# Minibinder variants against bacterial holo-[acyl-carrier-protein] synthase

The target was bacterial holo-[acyl-carrier-protein] synthase.

Target sequence: MAIHCGIDIIEVDRIRKAIEKRGNSFKNKVFTENEISYCESKNASRYQSFAARFAAKEAASKALGTGFGGKISLKDIEIVNDSSNKPHLVLKGNAKELYDGMNAKSISVSLSHCKEYAIAQVIIETEER

Starting binder sequence: MTFEERIERVVRMMPKINNGSLESYLEEVEEALKGLSPEEQEEQLRIYEEDVDFLYEELILRR

Structure prediction before any mutation:
């Protein structure tokens, strides 16, 4: 059994400024429609929610062992909240292919934020085969 | 840089960030500019350039 971990932290203000200056152009390059809909519903914590998802995508790419750089797309890593409002990762495209190739048992995400920072951690548990 | 050279630059940068072909990103940029006045095209290209530069810095350079 092996554990693959990724973590990322980002200033909320960097994401806020990108969204405020460039709007849907920026959002549509980074986030899925479902993610945008969810984050926009968060009103006062909207930018923290966007920033946390940005951090989660980066953290997931580190846990997958590749980072970004032409192999996976930002939208291949989607954060979806369940009925209890708990976040989960849904992997698509090349990110899912990499995950499947690891013989992974599970992938988990945890998000947190304050006014100024958002952080995400991703853990992948694999069989060592 | 000419307008066309600026398009070429951003189209060549996107595969370094996200999975995709030069052709797919060229189509994406052309679609974003479709039907716009020259002034609107300049603004949209500038916005696209800023998005790409931000993402490259955050995801590629700053890792």
């Amino acid at each position: 059994m092996a554990i693959h971990c990724g973590i990322d932290i980002i200033e909320v203000d960097r994401i806020r400024k990108a969204i405020e200056k460039r709007g849907n152009s920026f959002k549509n390059k980074v986030f899925t429609e479902n993610e945008i809909s969810y984050c926009e519903s968060k009103n006062a914590s909207r930018y923290q929610s966007f920033a946390a998802r940005f951090a989660a995508k980066e953290a997931a790419s580190k846990a997958l062992g590749t980072g970004f750089g032409g192999k996976i797309s930002l939208k291949d890593i989607e954060i979806v909240n369940d009925s209890s409002n708990k976040p989960h990762l849904v992997l698509k495209g090349n990110a899912k292919e990499l995950y499947d190739g690891m013989n992974a048992k599970s992938i988990s995400v945890s998000l947190s934020h304050c006014k100024e920072y958002a952080i995400a951690q991703v853990i992948i548990e694999t069989e060592e085969r | 840089m000419t307008f066309e050279e600026r398009i070429e630059r951003v189209v060549r940068m996107m595969p370094k960030i996200n999975n995709g072909s030069l052709e797919s990103y060229l189509e994406e940029v052309e679609e974003a500019l479709k039907g716009l006045s020259p002034e609107e095209q300049e603004e949209q290209l500038r916005i696209y350039e800023e998005d790409v530069d931000f993402l490259y810095e955050e995801l590629i350079l700053r890792r």

All structures and binding effects were predicted rather than measured, so experiments might disagree.

## N19I

Binder loop residue N19, which lay against target I72 and hydrogen-bonded through its backbone to target S73, was changed to isoleucine. Computed binding went down, and the starting design remained the current lead. The mutant could not be placed reliably, leaving the cause uncertain.

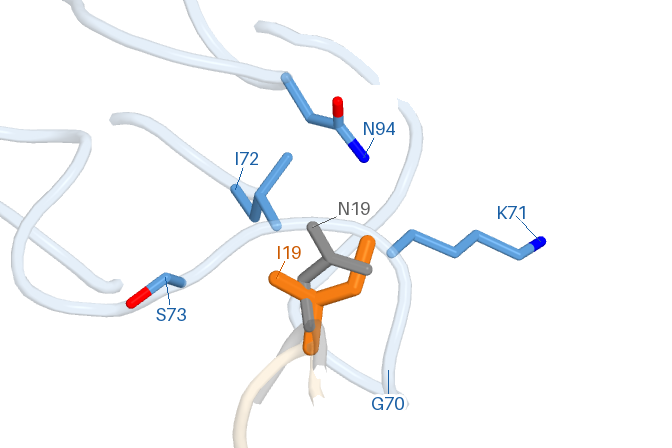
N19I near target G70, K71, I72 and S73, with the old side chain in gray, the new one in orange and target residues in blue. Dashes in these pictures mark polar contacts in a single prediction; some don't hold up in repeat predictions, and the text doesn't count them.

## F54D

Aspartate replaced the binder's F54, a third-helix residue that touched target R14, F26 and F54. The predicted effect was strongly negative. No dependable pose emerged, but a short, charged side chain would plausibly be a poor substitute for a ring beside two target phenylalanines.

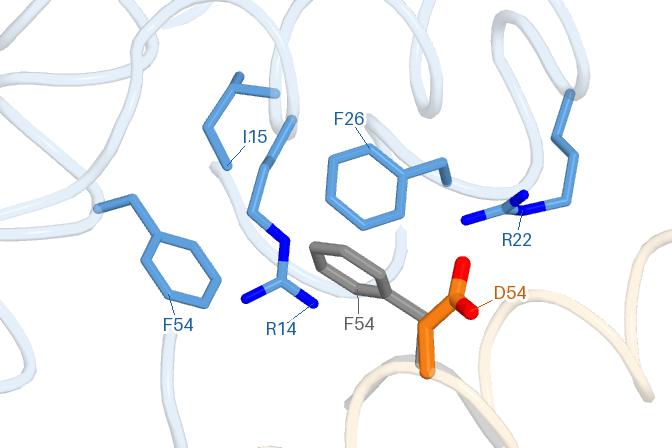
F54D laid onto the earlier design's pose, with target R14, I15, R22, F26 and F54.

## Y48H

Y48, on the binder's third helix, rested against target K29 and was changed to histidine. Computed binding went up, making this mutant the current lead. H48 formed a hydrogen bond to K29, and binder M14 also came into contact with that lysine. An unprotonated histidine nitrogen can accept a hydrogen bond from lysine, which may account for the gain.

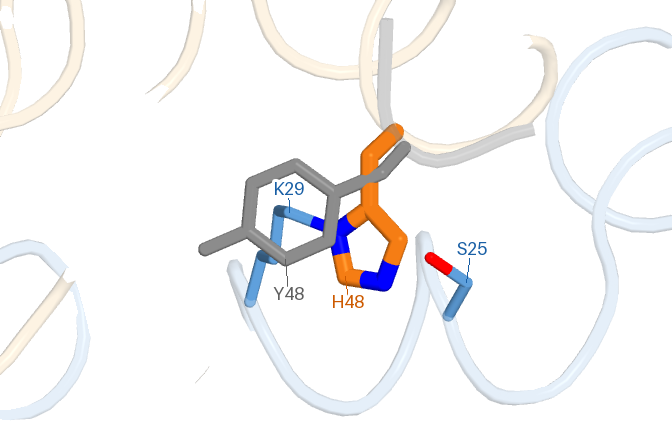
Y48H beside target S25 and K29.

## D51K

This change reversed the charge of binder D51, a third-helix residue. The aspartate made salt bridges with target R22 and K29, hydrogen-bonded to S25 and the backbone of F26, and lay against all four. Computed binding fell sharply. The mutant's placement was uncertain, but lysine probably broke this polar network and brought positive charge between two basic residues.

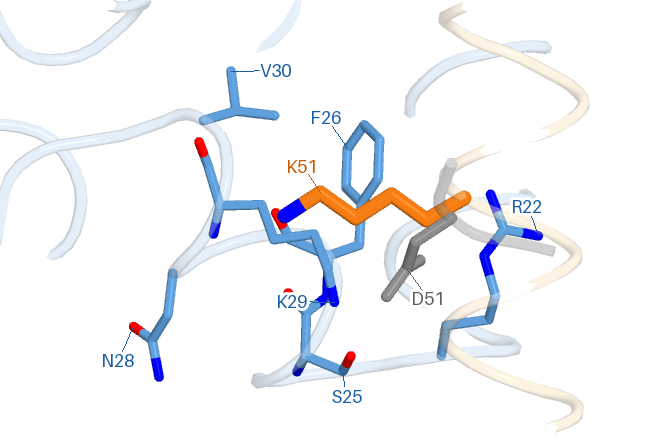
D51K laid onto the earlier design's pose, near target R22, S25, F26 and K29.

## N18I

In the current lead, first-helix residue N18 touched target S73 and L74 and hydrogen-bonded to the L74 backbone. Changing it to isoleucine had a negative predicted effect.

I18 still touched L74 but lacked the hydrogen bond. Binder N19 lost its bond to target S73, and binder L55 lost contact with target F26 and V30. New backbone bonds from binder I17 to target G69 and G70, and a salt bridge from binder E28 to target K29, apparently did not compensate.

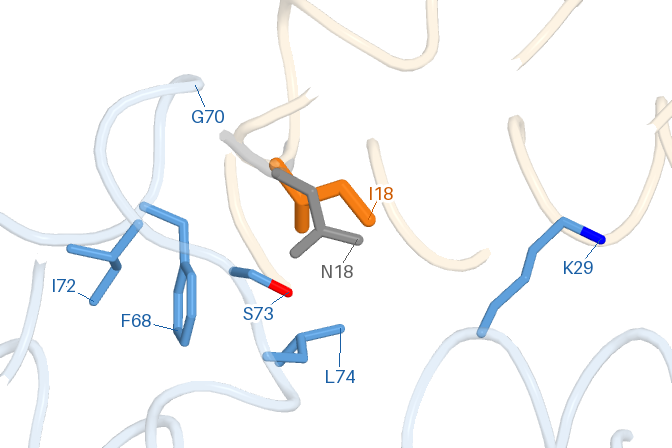
N18I near target G70, I72, S73 and L74.

## N18F

The same binder asparagine, with its bond to the target L74 backbone, was next changed to phenylalanine. Computed binding went down steeply, and no reliable pose was obtained. The ring cannot reproduce the amide's hydrogen bond and may also have been too bulky.

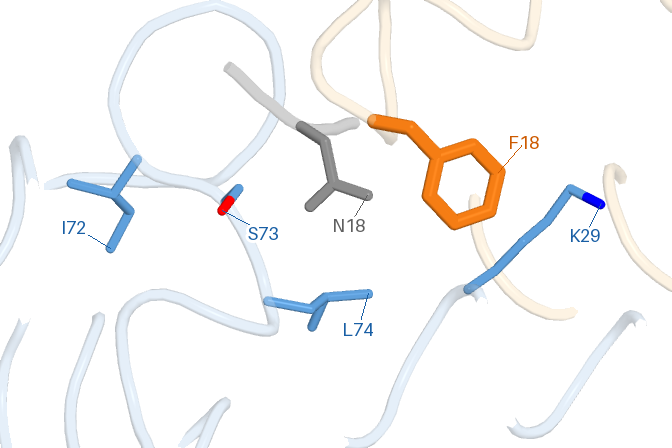
N18F with target K29, I72, S73 and L74.

## I47K

Lysine replaced I47, which lay against target R22 from the binder's third helix. The predicted effect was positive, and I47K joined Y48H in the current lead.

K47 still touched R22, and binder H48 added packing against target K29. Meanwhile binder D51 and L55 lost packing against target R22 and F26, respectively. Lysine's long aliphatic segment may have stood in for isoleucine, but these contacts did not clearly explain the gain.

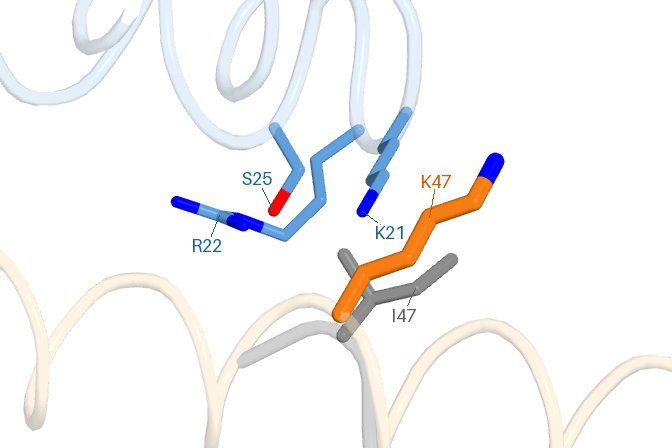
I47K beside target K21, R22 and S25.

## R62F

Binder R62, at the end of the third helix, sat near the similarly charged target R14 and was changed to phenylalanine. Computed binding went down. F62 made no persistent contact with the target, so removing an apparent repulsion brought no new interaction. Why arginine fared better was not evident from the contacts.

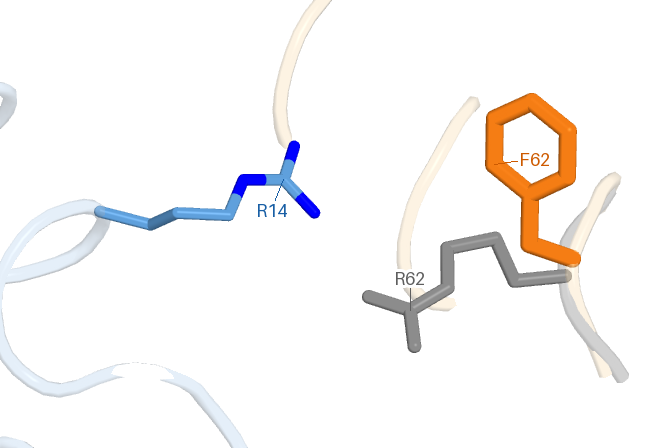
R62F with target R14.

## P15V

P15, in the binder's first helix, only grazed target G69 and G70. When it was changed to valine, computed binding rose markedly, and the current lead became P15V/I47K/Y48H.

V15 itself had no lasting target contact, but binder I17 gained a backbone-to-backbone hydrogen bond with target G69. Binder N19 left target I72 and S73 to lie against K71 and hydrogen-bond to its backbone. Proline lacks a backbone NH and constrains a helix, so its removal may have let neighbouring residues fit the target loop better.

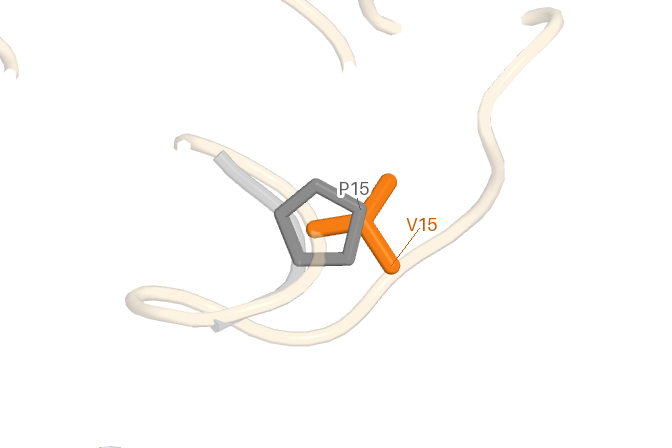
P15V, with no target residue close enough to be drawn.

## L55I

The binder's third-helix L55, which contacted target K29, V30, F54 and L74, was changed to its isomer isoleucine. A large negative effect was predicted.

I55 touched target F26, K29 and V30 but no longer reached F54 or L74. Some contacts appeared elsewhere, while the bond between binder I17 and target G69 disappeared. Branching closer to the backbone probably gave a poorer fit to this largely nonpolar patch.

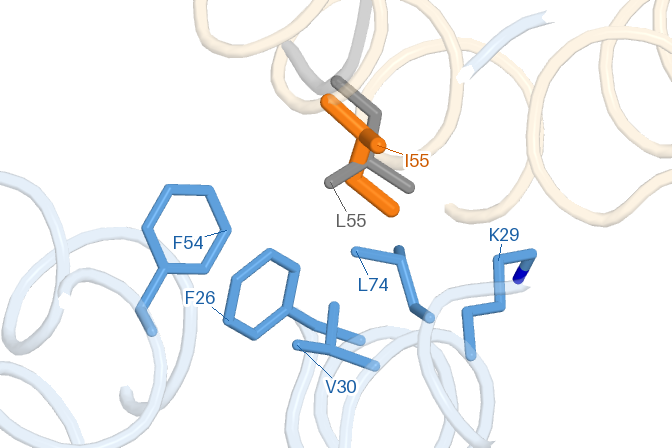
L55I among target F26, K29, V30, F54 and L74.

## L59M

One helical turn along, binder L59 lay against target F54, E58, F68 and L74. Methionine at this position lowered computed binding. M59 kept the same partners, while binder N19 lost its bond to target K71 and returned to I72 and S73, and binder K16 gained a backbone bond with target G70. The cause was unclear, although the more flexible methionine may have packed less snugly.

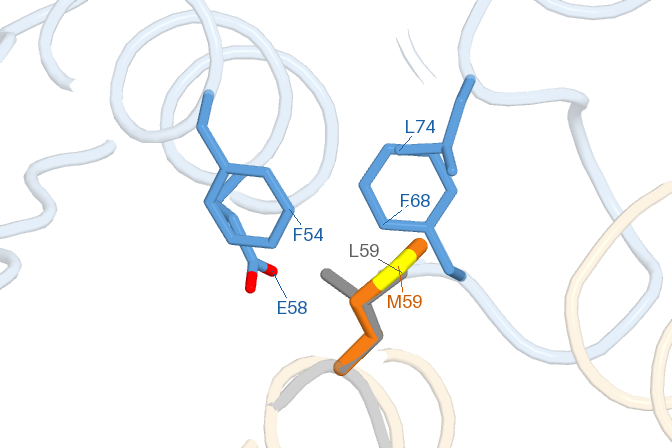
L59M among target F54, E58, F68 and L74.

## M14A

Binder M14, which reached from the first helix to target K29, was shortened to alanine. The predicted effect was strongly negative. A14 had no stable target contact, and binder N19 again exchanged its bond to target K71 for contacts with I72 and S73. The long side chain may have both supported K29 and helped position the first helix.

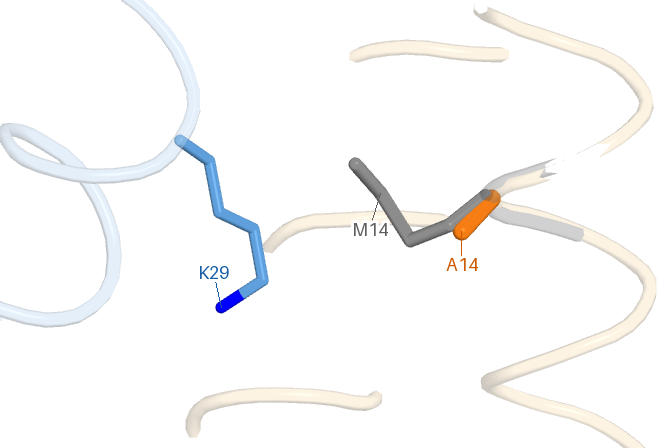
M14A with target K29.

## N18H

Histidine replaced binder N18, which in the current lead touched target S73 and hydrogen-bonded to the L74 backbone. Computed binding dropped substantially. H18 touched both residues but hydrogen-bonded to S73 instead, and binder I17 lost its bond to target G69. Together with N18I and N18F, this suggested that the particular bond to L74 mattered more than polarity alone.

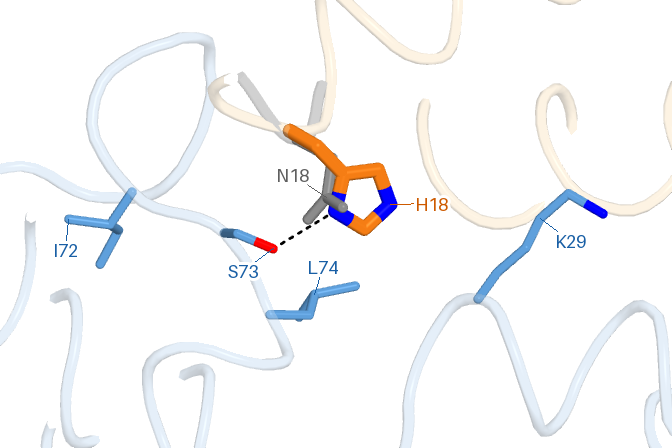
N18H with target K29, I72, S73 and L74.

## E50D

Binder E50, on the third helix, lay against target R22 and formed a salt bridge with it. Changing it to aspartate left computed binding essentially unchanged, and the current lead was kept. D50 retained the contact without the salt bridge, suggesting that this bridge contributed little.

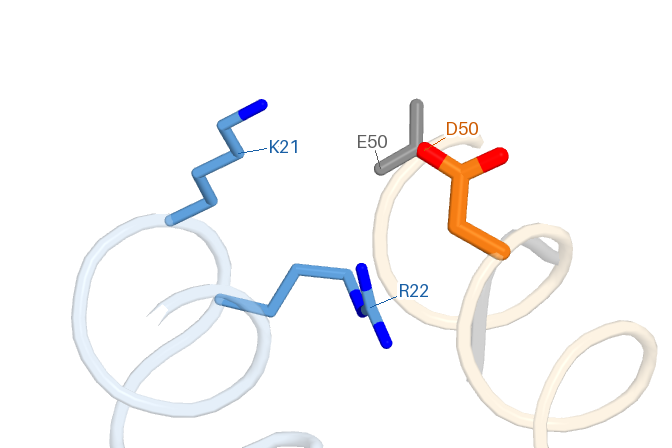
E50D beside target K21 and R22.

## L55H

Binder L55, set against target K29, V30, F54 and L74, was changed to histidine. Computed binding went far down, and the mutant had no trustworthy pose. A polar ring probably suited this patch poorly; given L55I, the position seemed to need leucine's shape as well as its hydrophobicity.

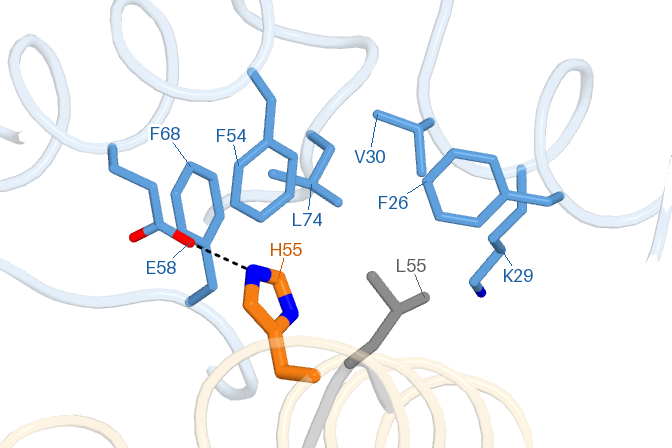
L55H near target K29, V30, F54 and L74.

## N19L

Leucine replaced binder loop residue N19, which now touched target K71 and hydrogen-bonded to its backbone. The predicted effect was large and negative. L19 only brushed target S73, and binder F54 lost contact with target I15. As with N19I, a nonpolar side chain seemed ill suited to the polar backbone of the target loop.

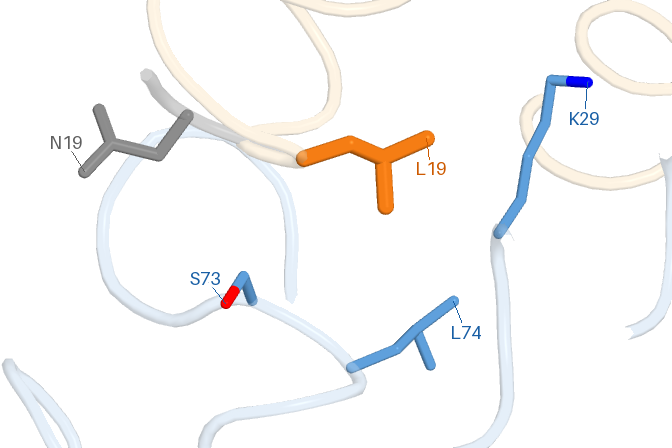
N19L, with the old binder laid onto the new pose, near target K29, S73 and L74.

## P15V/I47K/Y48H

The best design overall carried P15V/I47K/Y48H. Its computed binding was far above that of the starting design, and its interface was predicted with confidence.

Final binder sequence: MTFEERIERVVRMMVKINNGSLESYLEEVEEALKGLSPEEQEEQLRKHEEDVDFLYEELILRR

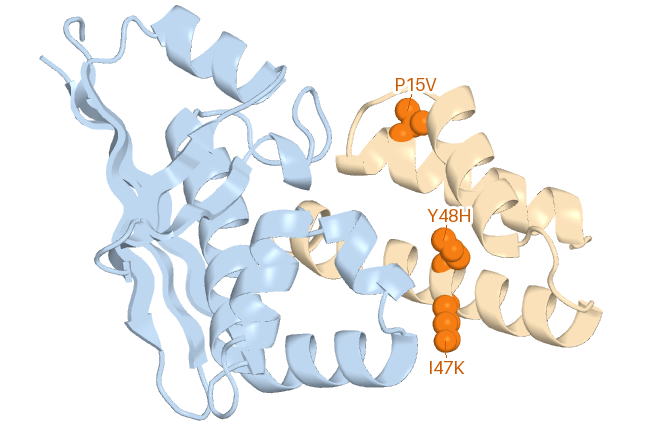
The whole final complex, with the target in pale blue, the binder in pale orange and the side chains changed by P15V/I47K/Y48H as orange spheres.

The predictions favored a hydrophobic face on the binder's third helix, with phenylalanine at 54 and leucines at 55 and 59 covering target I15, F26, V30, F54, F68 and L74. Beside it, they favored aspartate at binder position 51 between target R22 and K29, histidine at 48 and methionine at 14 against K29, and lysine at 47. Either acidic residue served at binder position 50. Binder E57 and E58 formed salt bridges with target R14 but were not varied.

Along target G69 to L74, the predictions favored hydrogen bonds to the backbone, made by the main chain of binder I17 and the asparagines at 18 and 19, with valine rather than proline at 15. On the binder, they disfavored nonpolar residues at 18 or 19, histidine at 18, charge reversal at 51, polar residues at 54 or 55, truncation at 14, phenylalanine at 62, and even the conservative replacements tried for either leucine.